The binder covers a mixed surface on a DUF1292 domain-containing protein from Clostridiaceae: a stretch of strand with acidic side chains, a polar loop, and one face of a helix near the end of the chain. No binder here has been made or assayed, and all structures and binding effects are predictions.

Target sequence: MKTNKLITVVNESGKKVDLELIDIVKMDGNEYVIVGPEDSNEAYAYKTVIKNGETEYLSVGQGEEFKKVLQKYNQH

Starting nanobody sequence: QVQLVESGGGLVQAGGSLRLSCAASGLTISSYNMGWFRQAPGKEREFVAAIYSDGFTVYADSVKGRFTISRDNSKNTQYLQMNSLKPEDTAVYYCAANSGIFRRNGRYVDYWGQGTQVTVSS

Computed backbone of the complex, before any changes:
């Protein structure tokens, strides 16, 4: 059995959702998680931020920052 | 009924060039993210290149600078221009169409072509 790592993010509607971790990308001094729904080709990127000792995930949107993350992901 | 049909594969000497085509029917390529994967014998299928619906292109490091993905929406066809070919480029090349992102392993791709063989001799 393969155990999928799930992380919890707050989506654009303000709702907490659990998404499968696809990969972690380090770029320009930042760390990003690429996540998506299980069994889906949809994907999103979140920047990982440590605030007061807690991990927070900030959406990078679907614009240029997301494309840079995707480009780094596919280059591996 | 969706079909992706690759052509343009063959045998070529190292340093040579080939252009692969993928003609689509049953879908409009301008509405999809289009890509190429390849699979060598005994290896897993791997990502080669993609052209996203907004024109954004991405390449695997192993082919960057040598391969160019493009499309012609009026012919509903995408292309892979492969220059400076090396023996390690030998593989079956697959056209892919996807509504979401392309993962490195090709999981959850919406449609696959049947593949075209590229063989690069030393």
């Amino acid at each position: 059995m393969k155990t999928n790592k799930l992380i919890t993010v707050v989506n654009e509607s303000g709702k907490k959702v659990d998404l499968e971790l696809i990969d972690i990308v380090k770029m320009d001094g930042n760390e990003y998680v690429i996540v998506g729904p299980e069994d889906s080709n949809e994907a999103y990127a979140y920047k990982t931020v440590i605030k007061n000792g807690e991990t927070e995930y900030l959406s990078v949107g679907q614009g240029e920052e997301f494309k840079k993350v995707l480009q780094k992901y596919n280059q591996h | 009924q969706v079909q992706l049909v690759e052509s343009g594969g063959g045998l070529v000497q190292a340093g040579g060039s080939l252009r692969l085509s993928c003609a689509a029917s049953g879908l409009t390529i301008s509405s999809y993210n289009m890509g190429w994967f390849r699979q060598a014998p005994g290896k897993e299928r791997e990502f080669v290149a993609a052209i996203y619906s907004d024109g954004f292109t991405v390449y695997a490091d192993s082919v960057k600078g040598r391969f160019t993905i493009s499309r012609d929406n009026s012919k509903n066809t995408q292309y892979l221009q492969m220059n400076s070919l090396k023996p390690e480029d030998t593989a079956v090349y697959y056209c892919a169409a996807n509504s979401g992102i392309f993962r490195r392993n090709g999981r959850y791709v919406d449609y696959w072509g049947q593949g075209t063989q590229v063989t690069v001799s030393s």

Numbering is sequential along each chain rather than by an antibody scheme. The nanobody's CDR3 spans the target's strand (Glu20 to Asp23) and loop (Asp39 to Ala43) and reaches its helix (Lys67 to Gln75), where CDR2 and part of the framework also rest. Each round mutates the parent, meaning the best nanobody so far.

In the first round, p.Gly100Ser leaves the nanobody a weaker predicted binder. Gly100, in CDR3, only grazes target Asn41, and the serine variant cannot be placed reliably. Glycine may allow a backbone shape or close approach that a side chain hinders. The parent stays.

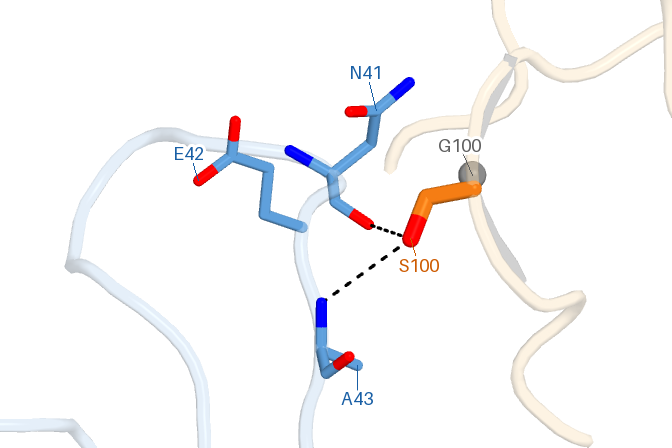
Close-up of p.Gly100Ser near target Asn41, Glu42 and Ala43, with the old side chain gray, the new one orange and target residues blue. Throughout, dashed lines are the polar contacts of just the one model drawn; the text follows the consensus of the predictions, so the two can differ.

The p.Tyr108Trp mutant looks like a large step backward in predicted binding. Tyr108, in CDR3, lies against the target loop, hydrogen bonding to Asp39 and, through its backbone, to Asn41. Tryptophan yields no dependable binding mode, perhaps because it is bulkier and lacks the hydroxyl.

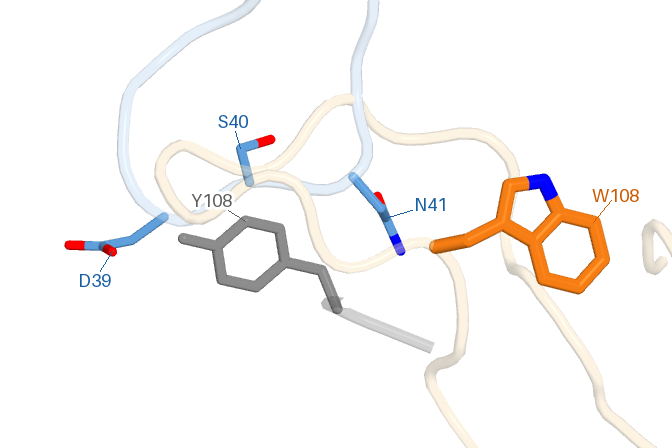
p.Tyr108Trp, laid onto the parent's pose, with target Asp39, Ser40 and Asn41.

Swapped into the parent, p.Val58His sharply impairs modelled binding. Val58, in CDR2, rests against Asn74 of the target helix. With histidine the complex becomes uncertain, suggesting that a larger, polar ring fits poorly where a compact aliphatic group sat.

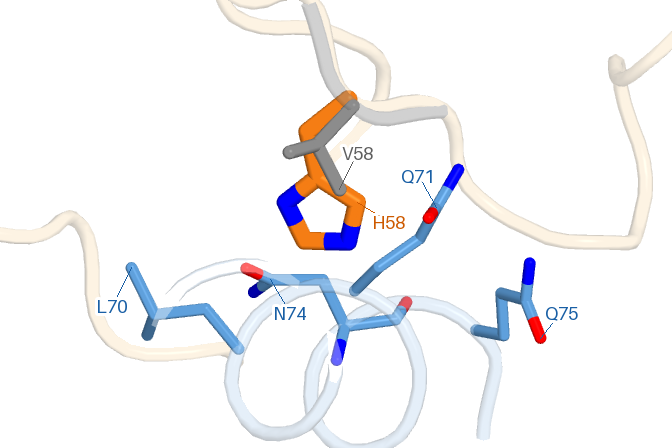
p.Val58His, overlaid on the parent's pose, with target Leu70, Gln71, Asn74 and Gln75.

What p.Ile29Phe + p.Tyr59Phe does is boost predicted binding. Position 29, in CDR1, has no lasting target contact before or after, and position 59, in CDR2, only brushes target Asn74 and Gln75 either way. The contacts do not explain the gain, and neither mutation can be credited alone. Both enter the parent.

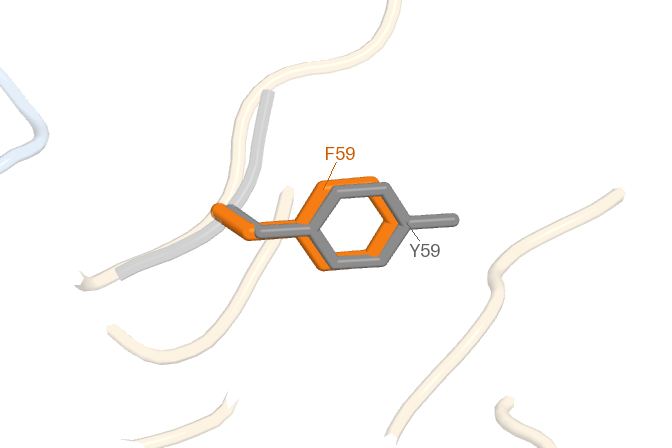
Close-up of p.Tyr59Phe, with no target residue near enough to draw.

Next to this parent, the p.Tyr108Phe variant is predicted to bind far worse. The ring still lies on the target loop, but the hydrogen bond to Asp39 and the backbone bond to Asn41 disappear. A new salt bridge from binder Arg107 to target Glu20 does not compensate. Since only the hydroxyl is removed, it probably helps hold this part of CDR3 in place.

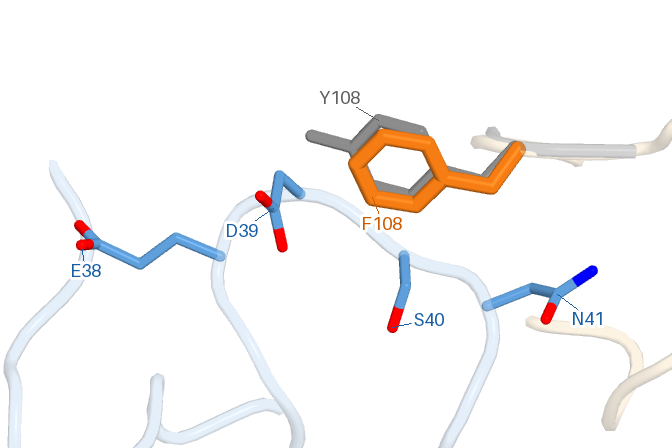
p.Tyr108Phe with target Glu38, Asp39, Ser40 and Asn41.

Relative to the parent, p.Ile101Leu greatly weakens the computed association. Ile101, in CDR3, pairs its backbone with that of target Asn41 while its side chain touches target Ala43 and Leu70. Leucine is similarly hydrophobic but gives no trustworthy arrangement, so isoleucine's shape, branched close to the backbone, seems to matter.

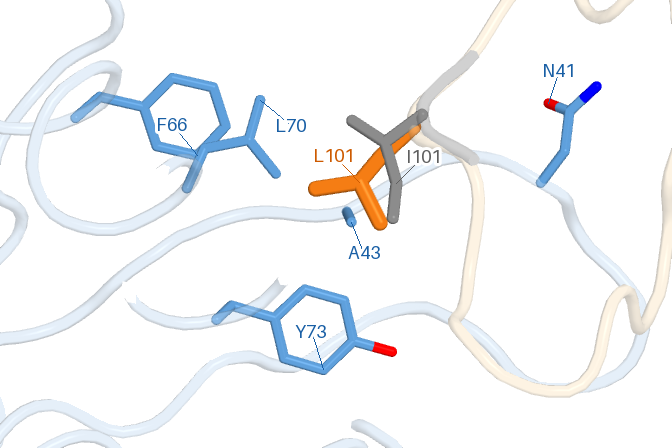
p.Ile101Leu with target Asn41, Ala43, Phe66, Leu70 and Tyr73.

In the next round, p.Arg103Thr leaves a much weaker predicted binder. Arg103, in CDR3, forms a salt bridge with target Glu20, leans on Ile22 and hydrogen bonds to the Ser40 backbone. The variant's placement is unresolved, plausibly because threonine has neither the reach nor the charge to link strand and loop.

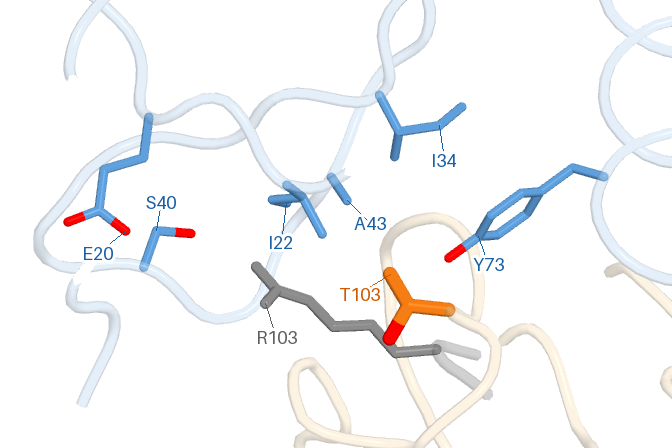
p.Arg103Thr with target Glu20, Ile22 and Ser40.

The p.Tyr108Asp mutant looks like a major setback in modelled binding, with no reliable fit to the target. Aspartate gives up the ring that covers the target loop and would bring negative charge near its Asp39.

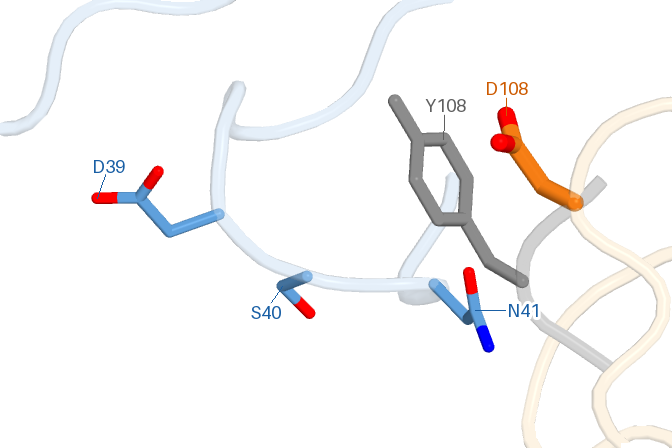
p.Tyr108Asp with target Asp39, Ser40 and Asn41.

Introduced into the parent, p.Tyr108Asn + p.Asp110Val severely impairs predicted binding. The pair removes the tyrosine ring and the CDR3 carboxylate that hydrogen bonds to target Asn41, and no convincing complex emerges. Both mutations affect contacts with the same loop, and their effects cannot be separated.

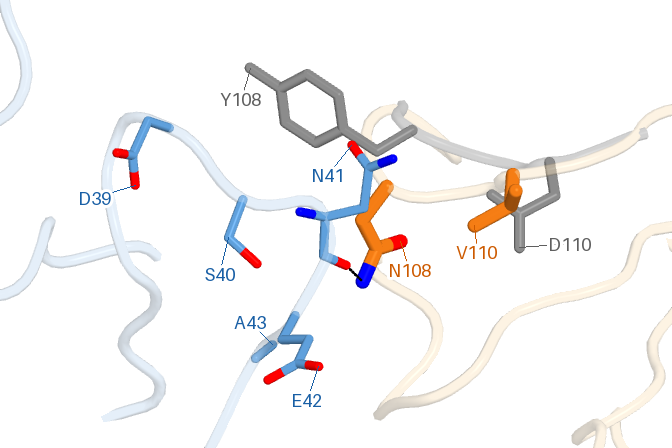
p.Tyr108Asn + p.Asp110Val with target residues Asp39 to Ala43.

The effect of p.Ile101His is to reduce expected binding steeply, leaving the nanobody's position in doubt. A flat, polar ring is probably a poor match for target Ala43 and Leu70. Together with the leucine result, this suggests a need for both nonpolar character and a particular shape.

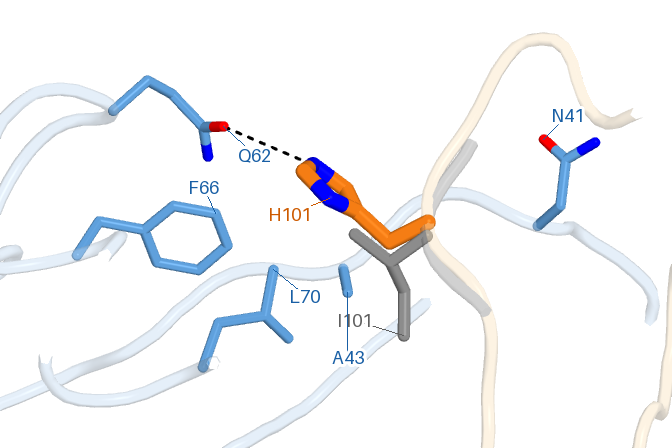
p.Ile101His with target Asn41, Ala43, Phe66 and Leu70.

Beside the parent, the p.Arg104Gly variant binds far worse in the prediction. Arg104, in CDR3, makes a salt bridge with target Asp23, hydrogen bonds with Tyr73, and lies against Tyr73 and His76. Glycine removes the whole side chain and may loosen CDR3, which could explain why no firm binding mode is found.

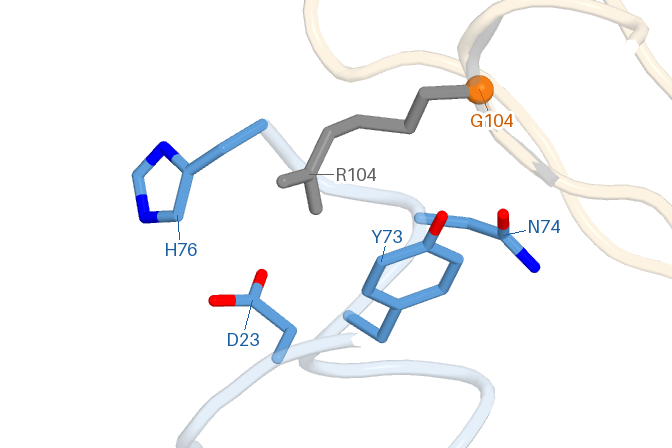
p.Arg104Gly, laid onto the parent's pose, with target Asp23, Tyr73, Asn74 and His76.

Compared with the parent, p.Phe102Arg strongly weakens the predicted association. Phe102, in CDR3, only skims target Tyr73 and Asn74, yet the arginine variant has no well-defined placement. Such light contact does not account for the loss; the ring may instead support the shape of CDR3.

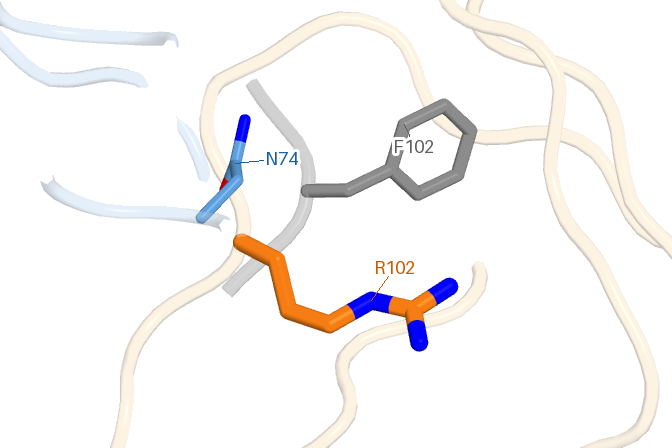
p.Phe102Arg with target Asn74.

In the following round, p.Tyr108Glu leaves a far weaker binder by prediction, with an uncertain complex. Glutamate reaches farther than aspartate, but it too lacks a ring and would carry negative charge toward target Asp39.

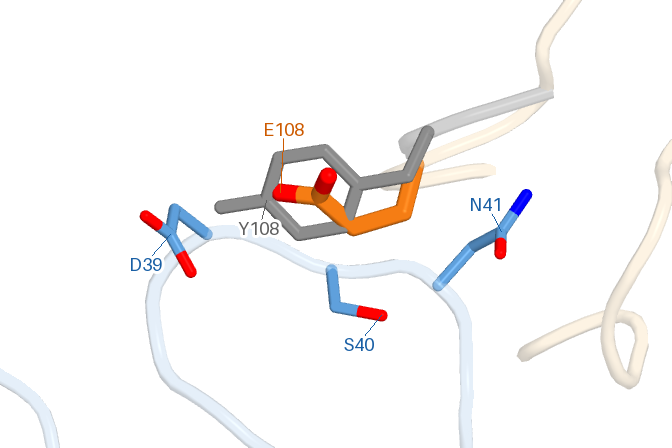
p.Tyr108Glu with target Asp39, Ser40 and Asn41.

The p.Val109Ile mutant looks like an improvement in predicted binding. Neither side chain at this CDR3 position keeps contact with the target. Elsewhere, the backbone of binder Thr57 gains a hydrogen bond to target Gln71, and that of binder Phe102 gains one to target Asn74. The extra bulk may subtly adjust how the nanobody sits on the helix. This variant becomes the parent.

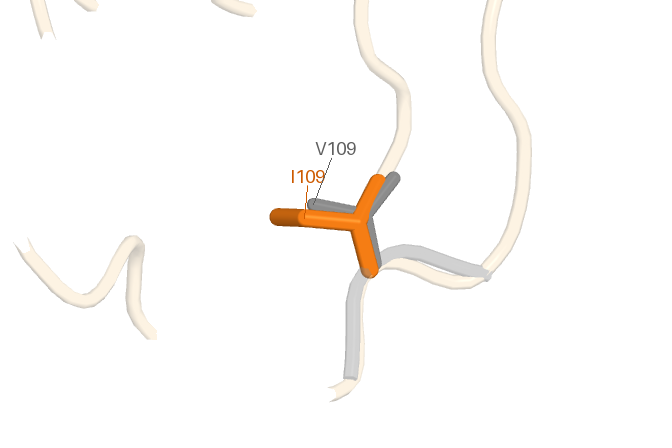
Close-up of p.Val109Ile, with no target residue near enough to draw.

Placed in the new parent, p.Phe102Gln + p.Arg103Ser badly impairs computed binding. The parent's Phe102 bonds through its backbone to target Asn74, and its Arg103 engages target Glu20 and Ile22. The double mutant cannot be positioned with confidence. Losing the ring or the charge could be responsible, as each position has already proved sensitive alone.

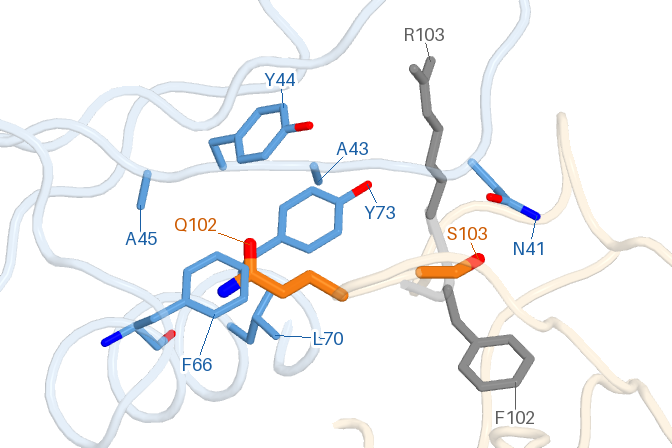
p.Phe102Gln + p.Arg103Ser, overlaid on the parent's pose, with target Asn41, Ala43, Leu70 and Tyr73.

What p.Asn98Gln + p.Tyr108Phe does is cut predicted binding heavily, leaving no credible arrangement. Asn98, in CDR3, touches and hydrogen bonds to target Asn41, and a longer amide could upset that geometry. However, p.Tyr108Phe was already very costly alone, so this round says little about glutamine.

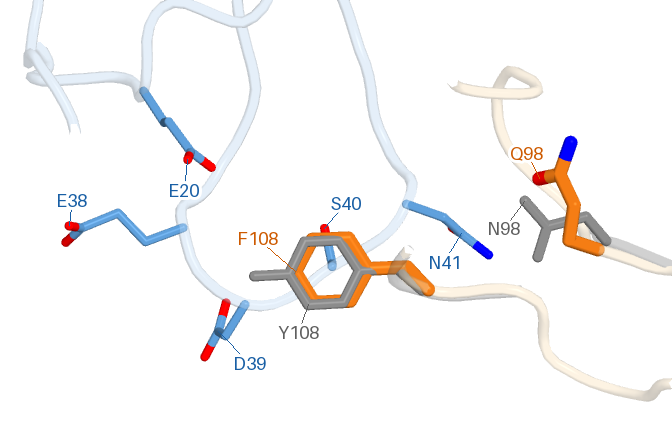
p.Asn98Gln + p.Tyr108Phe with target Asp39, Ser40 and Asn41.

Next to the parent, the p.Phe56Tyr variant is expected to bind much worse. Phe56, in CDR2, lies across Lys67, Leu70 and Gln71 of the target helix, whereas the tyrosine variant finds no dependable seat. The added hydroxyl may crowd the contact or be buried without a partner.

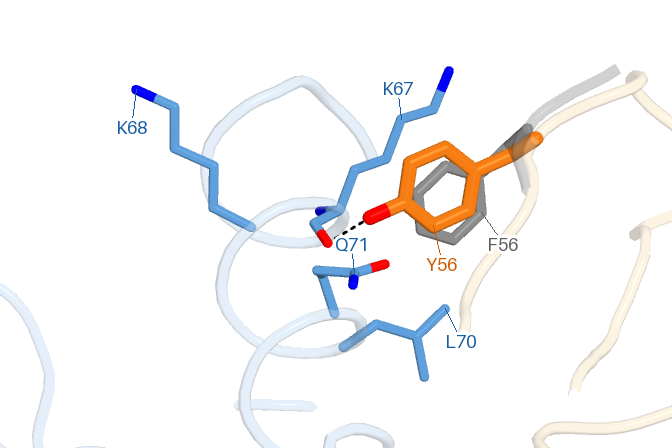
p.Phe56Tyr with target Lys67, Lys68, Leu70 and Gln71.

Relative to the parent, p.Tyr52Trp strengthens the predicted association. Both rings at this CDR2 position only graze target Leu70, but the backbone of binder Gly100 gains a hydrogen bond to target Asn41. The larger ring may act indirectly by bracing CDR3. The mutation is carried forward.

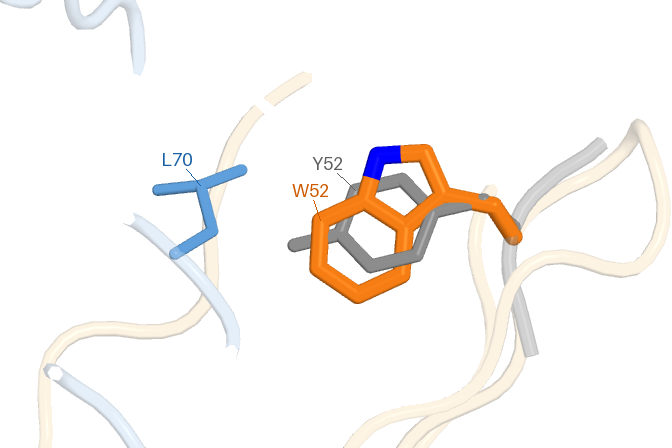
p.Tyr52Trp with target Leu70.

In this parent, p.Thr57Asp + p.Tyr108Gln leaves a considerably weaker predicted binder. Asp57, in CDR2, keeps the backbone bond to target Gln71. Gln108 still touches target Ser40 and Asn41 but loses Asp39 and its backbone bond to Asn41, and the bond from binder Gly100 to Asn41 also goes. These losses point toward position 108, although neither mutation is tested alone.

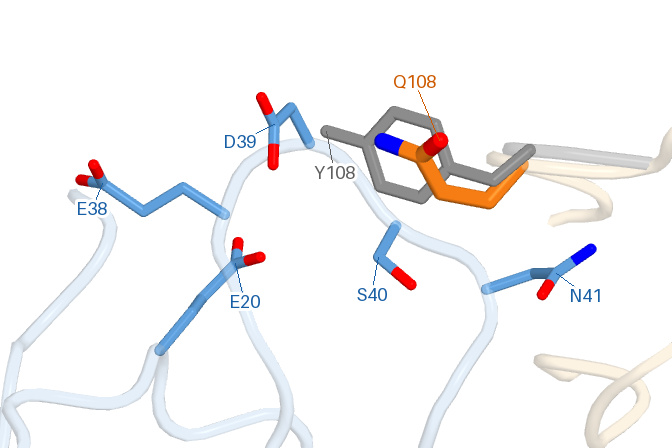
p.Tyr108Gln with target Glu38, Asp39, Ser40 and Asn41.

The best design overall carries p.Ile29Phe + p.Tyr52Trp + p.Tyr59Phe + p.Val109Ile. It is predicted to bind far better than the starting nanobody, with moderate confidence in the modelled interface.

Final nanobody sequence: QVQLVESGGGLVQAGGSLRLSCAASGLTFSSYNMGWFRQAPGKEREFVAAIWSDGFTVFADSVKGRFTISRDNSKNTQYLQMNSLKPEDTAVYYCAANSGIFRRNGRYIDYWGQGTQVTVSS

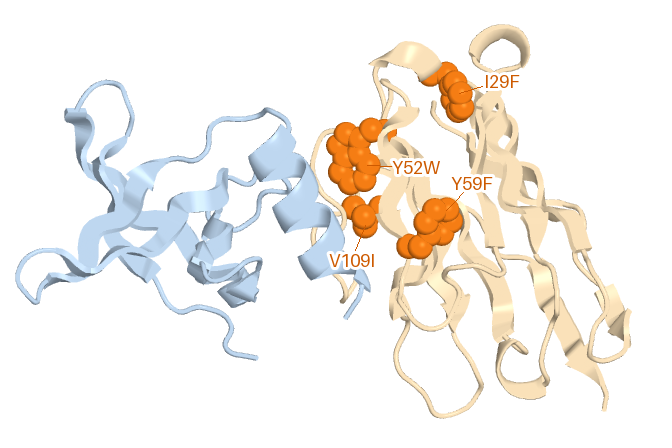
The final complex, with the target pale blue, the binder pale orange and the side chains that differ from the start as orange spheres.

At the target loop, the predictions favor surrounding Asn41 with hydrogen bonds from binder Asn98, Ser99, Asp110 and the backbones of Gly100, Ile101 and Tyr108. Position 108 appears to need both tyrosine's ring and its hydroxyl for target Asp39. Position 101 favors isoleucine against target Ala43 and Leu70, and position 100 favors glycine over serine. The acidic strand calls for long, positive side chains, with binder Arg103 meeting Glu20 and Arg104 meeting Asp23.

Along the target helix, the predictions favor an unsubstituted phenyl ring at binder position 56, a compact nonpolar residue at 58, and phenylalanine at 102. The modelled salt bridge from binder Asp54 to target Lys67 and the framework contacts from Phe47 and Asp61 persist, but are never varied. Avoid shortening the arginines, putting acids at 108, or assuming that a conservative swap is safe at a close contact. The predicted gains all come from hydrophobic or aromatic substitutions at positions that touch the target lightly or not at all.